An acidic protein surface poses a problem for a binder: its carboxylates are well solvated, and covering them costs energy that new interactions must repay. The site on this target, a DUF1851 domain-containing protein from Ruminococcus, combined helices rich in aspartate and glutamate with neighbouring strands and a few hydrophobic side chains. All structures and outcomes described here were computed, and none was tested in the laboratory.

Target sequence: MLKDYVKFRDIDVSRIEQYKGRLPEELFDFWREFGLGTFYNGYLKAIDPNEYIELVQQSYFDGEVTIPIFATAFGDIITWEDNKYIGILKYRYQDSDIISTGFEDFFEEVEEGILDDDYFTIKKYNAAVKKYGELEYDECFGYVPLLALGGKESVKNLKKVKMREHIALIAELTDGI

Starting minibinder, 63 residues: MSKEVQYVYGQYKRLVKYAKKNPNKKLLEKRIKHLEEFIEEHPEDAEVLEPLLEDLIKYYKKA

Predicted starting complex, target first:
């Protein structure tokens, strides 16, 4: 999994002090070693919580106890919720779920492919990459038109979009999650 | 059933589905131990959780 890590940049080390006691120590170790970048064949990305935390707080029912830590190639935000759980916010569907208890289990489940079908829809991602090419760090595959506005969920309707802007647009046009 | 037990149930239900097709002895040994510990901490939910444990042990022995 992390053997194919593509580093985008170092994360500001002040993030560790800012989030001490609110994020798992294993994430701080991850930040020190890998920084921000993409992994799992470009499907997953390590993000700076500060770039997304205001959006999450304003758009998610449990936003005050939820810290964004990773993102998927479809613009889902993977979170640390209640200082205990790995969650996923799927803005494209206005839906959320808890994936696992504890941070270590999440990486193990990713490495083993346990999440590929139910949460990650890896086959659809692979088809999108084959059709449109690989994503840049700041991009995701977004549905245009949005599913919330009646768009159909088909690979042919996916486009490379700026991820943060796309998520913010969905959150603004919907009641959030 | 508490929210925590619901989340663990979902997580382990997915693991059982995976383990049926993808036996992995080292992974299953670790997860069996964790689920056993969780059941001991939540005896009121043992009836719901023990079938998952039984399935994991079954696939562990086949791995």

The binder lay against the site with its first two helices and the loop between them. Each variant carried a single mutation and was compared with the parent, the best design up to that point.

The first mutation, Y18->R, replaced a tyrosine in binder helix 1 that rested against target E112 and I114 and hydrogen-bonded to the side chain and backbone of E112. It was predicted to diminish binding. The variant could not be placed reliably, but the result suggested that positive charge was no substitute for the aromatic ring.

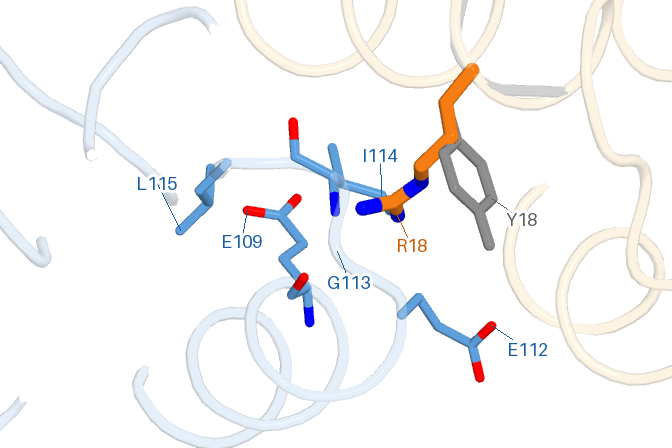
Y18->R laid onto the parent's pose near target E112 and I114, with the old side chain gray, the new one orange and target residues blue. Dashes in these pictures mark polar contacts in a single prediction; only those that persist from model to model count as bonds in the text.

Binder R14, also in helix 1, hydrogen-bonded to the backbone of target I99 and to Y119, against which it also packed. R14->A was expected to hurt badly. No dependable binding pose emerged, plausibly because a methyl group could not span the gap between the target's strand and helix.

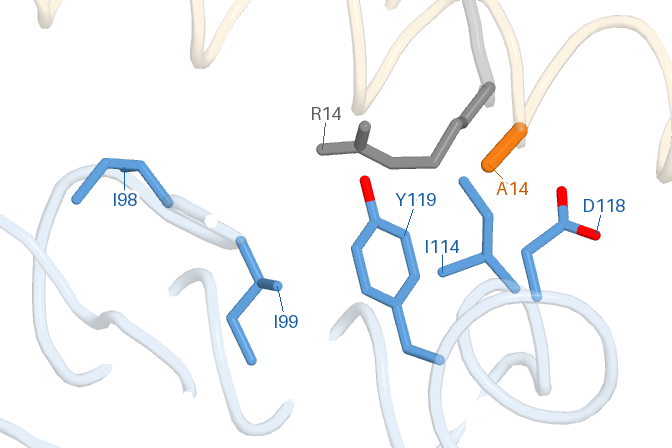
R14->A beside target I98, I99, D118 and Y119.

L15->M changed the next binder residue, which only grazed target I114. Predicted affinity fell. The variant's placement was uncertain, and so slight an original contact did not explain the loss.

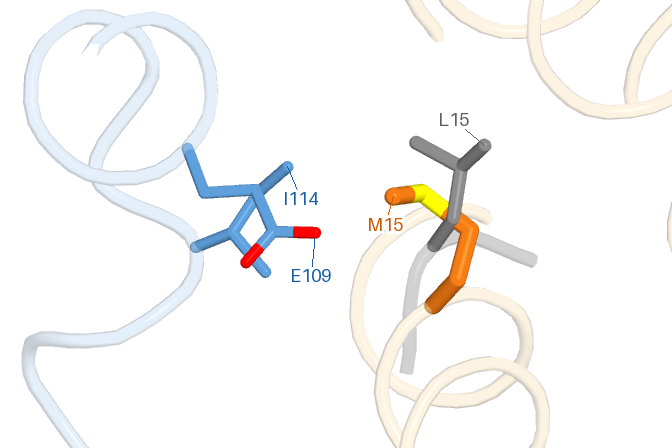
L15->M beside target E109 and I114.

R14->Y put an aromatic ring in place of the arginine that linked target I99 and Y119. It was predicted to diminish binding sharply. The new contacts could not be assigned with confidence; presumably a rigid phenol, despite its size, could not reproduce arginine's hydrogen bonds.

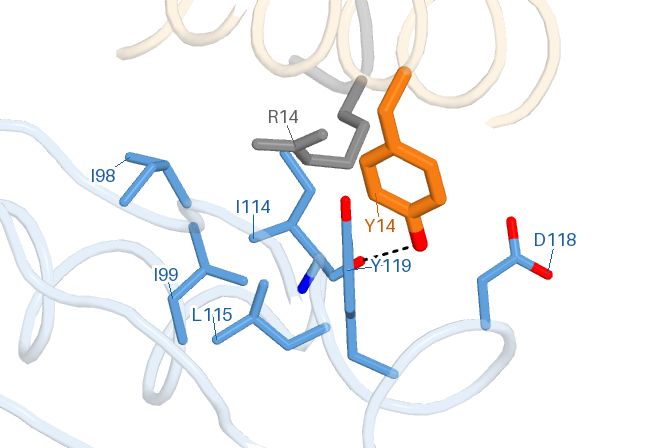
R14->Y among target I99, I114, D118 and Y119.

R14->S offered a small hydroxyl where arginine had reached the target's I99 backbone and Y119. A large drop in affinity was expected. The binder had no well-defined pose, and serine was probably too short to reach those partners.

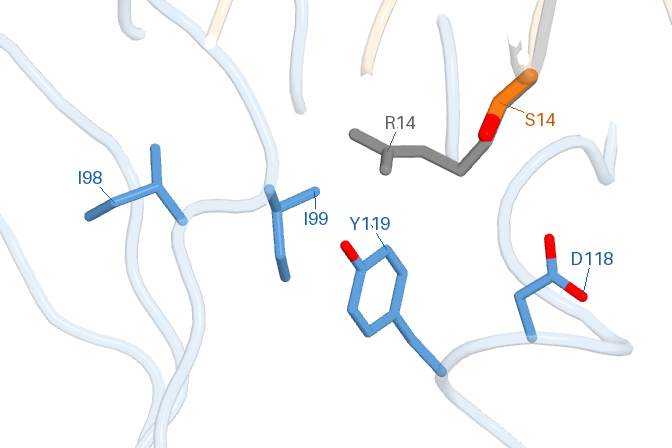
R14->S laid onto the parent's pose near target I99 and Y119.

In binder helix 2, H34->K replaced a histidine that had no consistent contact with the target. This mutation was predicted to boost binding, and the variant became the parent. K34 formed a salt bridge with target D105, probably because lysine is longer than histidine and more reliably charged.

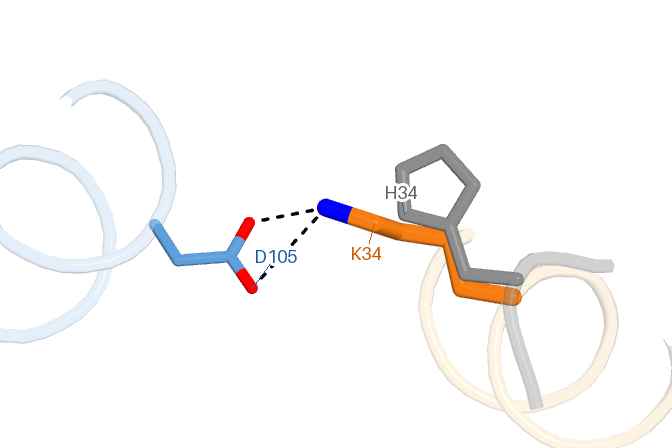
H34->K beside target D105.

Nearby, binder R31 formed salt bridges with target E108 and E109 and lay against E109. R31->K was expected to hurt. The lysine paired with D105 and E109 instead, and binder Q11 lost its hydrogen bond to the target's T101 backbone. A single ammonium group apparently fitted this acidic cluster less well than a broad guanidinium.

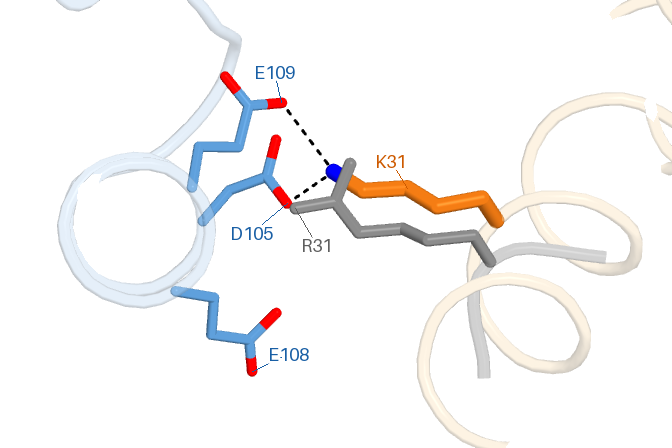
R31->K among target D105, E108 and E109.

L27->F enlarged a helix 2 residue that sat against target E108 and E112. The change was expected to enhance affinity and was carried forward with K34. F27 kept both contacts and reached I114. Around it, binder Y18 hydrogen-bonded to the E112 side chain instead of its backbone, binder N24 settled against E112, and binder R31 gained a salt bridge with D105. The ring may have helped by filling out this end of the interface.

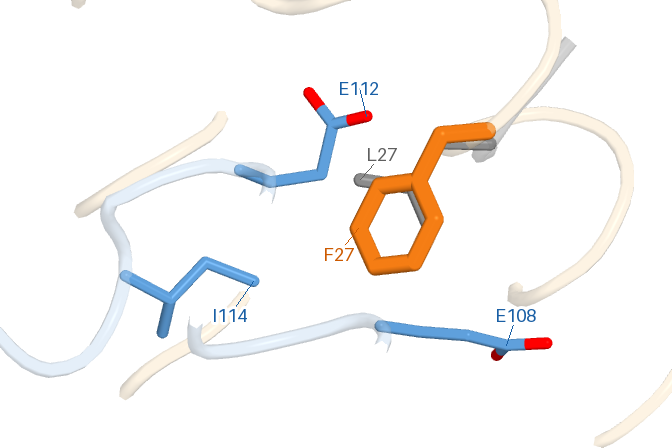
L27->F beside target E108, E112 and I114.

Binder K17, in helix 1, formed a salt bridge with target D118. With K17->R, predicted binding was essentially unchanged, and the parent kept its lysine. Arginine made the same bridge, suggesting that either cation would serve.

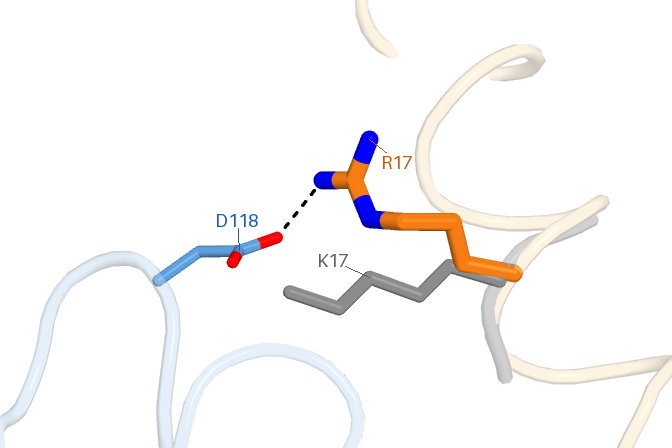
K17->R beside target D118.

F27->I put a branched aliphatic side chain where the ring had touched target E108, E112 and I114. It was expected to make little difference, so F27 stayed. I27 touched only E112, and binder Y18 and N24 lost their hydrogen bonds to that side chain. However, Y18 bonded to the E112 backbone and shifted its packing from E112 to target G113, while binder L15 met I114. These gains may have offset the losses.

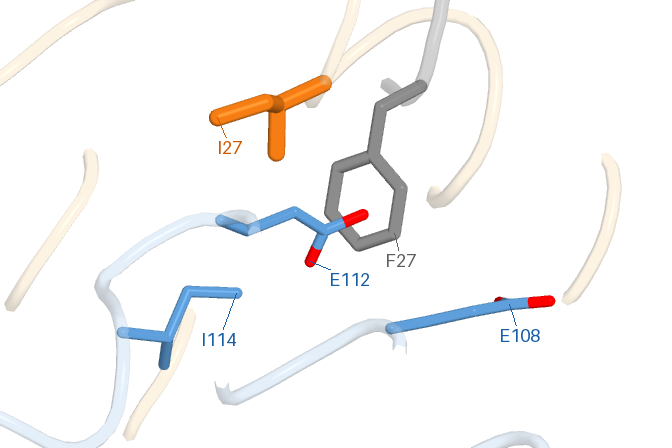
F27->I beside target E108, E112 and I114.

In the binder's loop, N24 leaned on target E112 and hydrogen-bonded to it. N24->D was predicted to reduce affinity greatly. Aspartate has nearly the same shape but no side-chain donor, and it placed a negative charge close to E112, so repulsion had probably replaced a hydrogen bond.

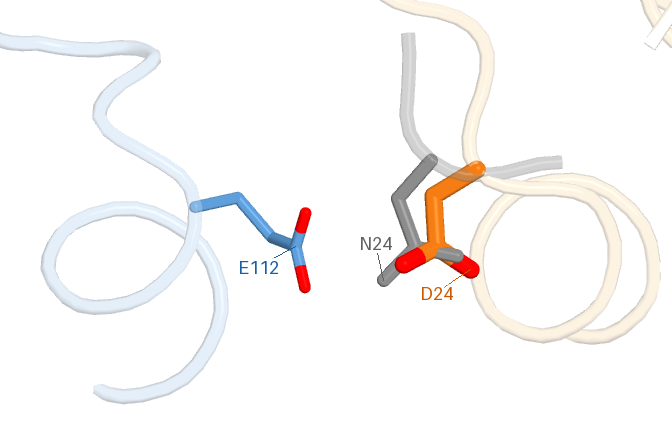
N24->D beside target E112.

R14->N shortened the binder arginine, which in this parent bonded to the backbones of target I98 and I99 and both bonded to and lay against Y119. The predicted loss of binding was large. Asparagine merely brushed D118 and Y119, its amide apparently unable to reach the strand.

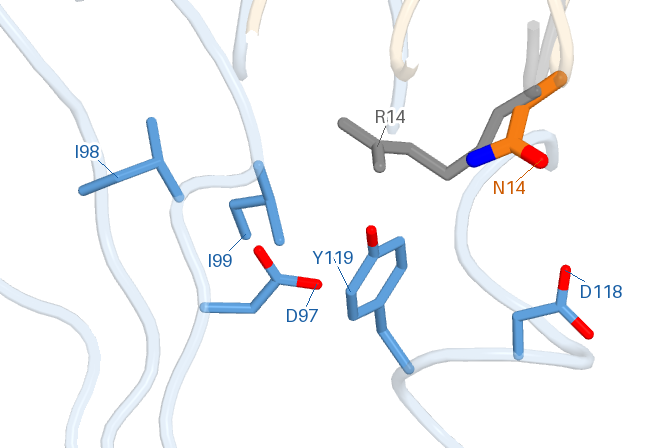
R14->N near target I98, I99, D118 and Y119.

N24->K placed a cation where the loop amide had touched and hydrogen-bonded to target E112. It was expected to hurt. Lysine maintained the packing and formed a salt bridge with E112, so the contacts alone did not explain the result. Taken with the aspartate variant, it suggested that a compact, neutral donor suited this loop.

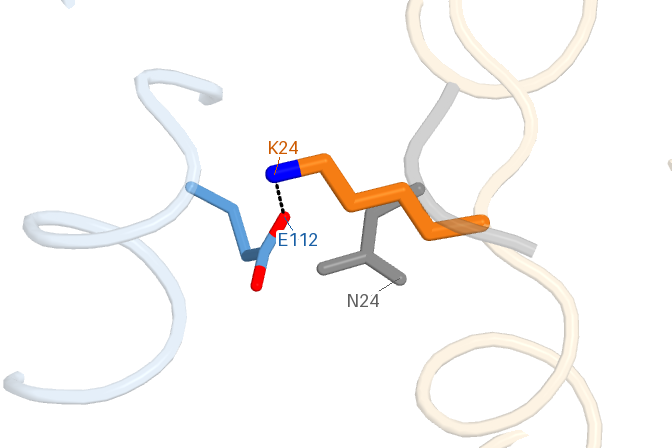
N24->K beside target E112.

R31->K was then made in the parent containing F27, where the arginine bridged target D105, E108 and E109, packed against D105 and E109, and bonded to the D105 backbone. It was again predicted to diminish binding. Lysine retained only the bridges to D105 and E108. Binder L15 gained contact with I114 and Y18 a bond to the E112 backbone, but these apparently did not compensate for arginine's wider network.

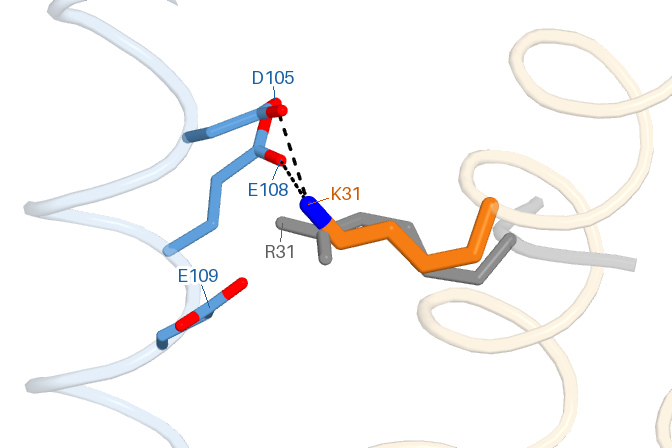
R31->K with target D105, E108 and E109.

Q11->E introduced a negative charge in helix 1, where binder Q11 lay against target S100 and hydrogen-bonded to E109. The mutation was predicted to boost binding strongly and joined F27 and K34 in the parent. E11 packed against S100, T101 and E109 and hydrogen-bonded to both the backbone and side chain of T101. It also sat near the like charges of D105 and E109, and binder R31 lost its bridge to D105. A carboxylate is a strong acceptor for a backbone NH and a hydroxyl, and those bonds likely outweighed the repulsion.

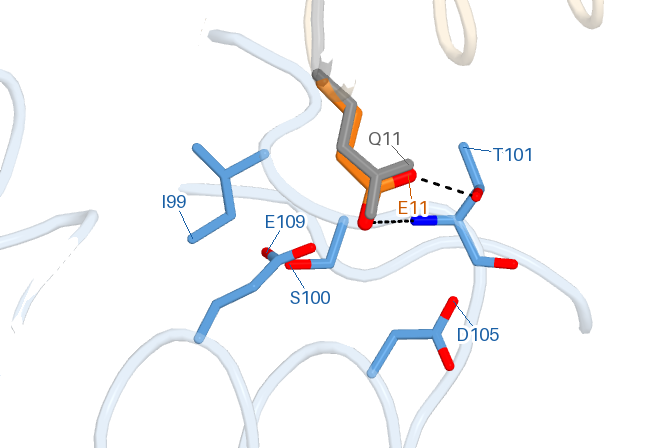
Q11->E among target S100, T101, D105 and E109.

One helical turn away, binder V8 rested on target T101. V8->A was expected to reduce affinity severely. Alanine made no lasting contact, and binder E11 lost its bond to the T101 side chain and its packing against T101 and E109. Valine thus seemed to support the neighbouring polar contacts as well as making its own.

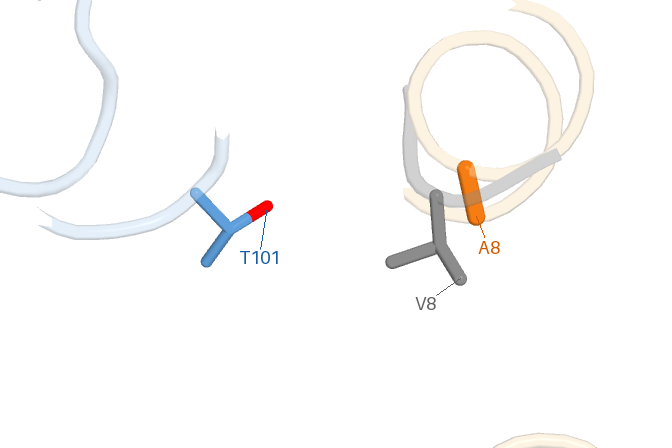
V8->A beside target T101.

R14->K kept the charge of the binder arginine that packed against target I99 and Y119 and bonded to the I99 backbone and Y119. It was predicted to diminish binding greatly. No trustworthy pose was found. As with the other replacements here, the likely reason was that the site needed arginine's reach and its flat array of donors together.

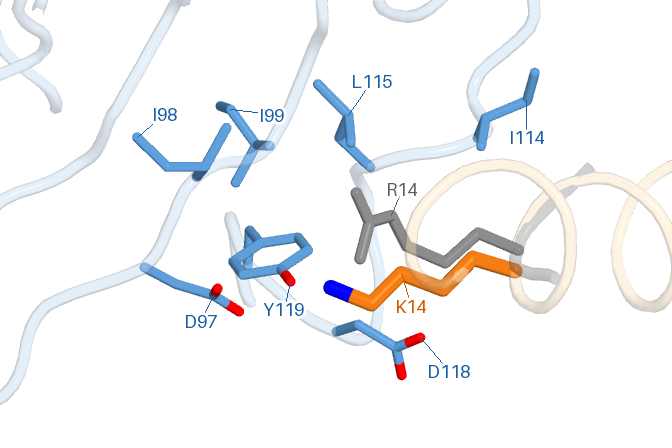
R14->K laid onto the parent's pose near target I98, I99, D118 and Y119.

The best design overall combined H34->K, L27->F and Q11->E. It was expected to bind far better than the start, and its interface was modelled with confidence.

Final sequence: MSKEVQYVYGEYKRLVKYAKKNPNKKFLEKRIKKLEEFIEEHPEDAEVLEPLLEDLIKYYKKA

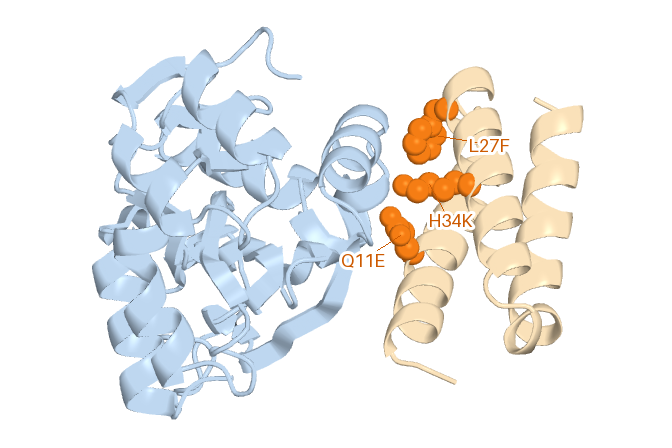
The whole final complex, with the target pale blue, the binder pale orange and the mutated side chains E11, F27 and K34 as orange spheres.

On binder helix 1, the predictions favored arginine at position 14 to join target I99 and Y119, glutamate at 11 to accept hydrogen bonds from T101, and valine at 8 to pack beside it. They also favored keeping leucine at 15 and tyrosine at 18 near target I114, while lysine or arginine served at 17 opposite D118. Binder E4 paired with target K84, Y7 lay on Y85 and I98, and K30 in helix 2 paired with E108, but these three were never varied.

Along the target's acidic helix, the predictions favored asparagine at binder position 24 for E112, phenylalanine or isoleucine at 27, arginine at 31 for E108 and E109, and lysine at 34 for D105. They argued against replacing R14, shrinking V8, putting an acid at 24, or adding positive charge at 18 or 24. On this acidic surface, a side chain's reach and its immediate hydrogen-bonding partners were a better guide to predicted affinity than charge alone.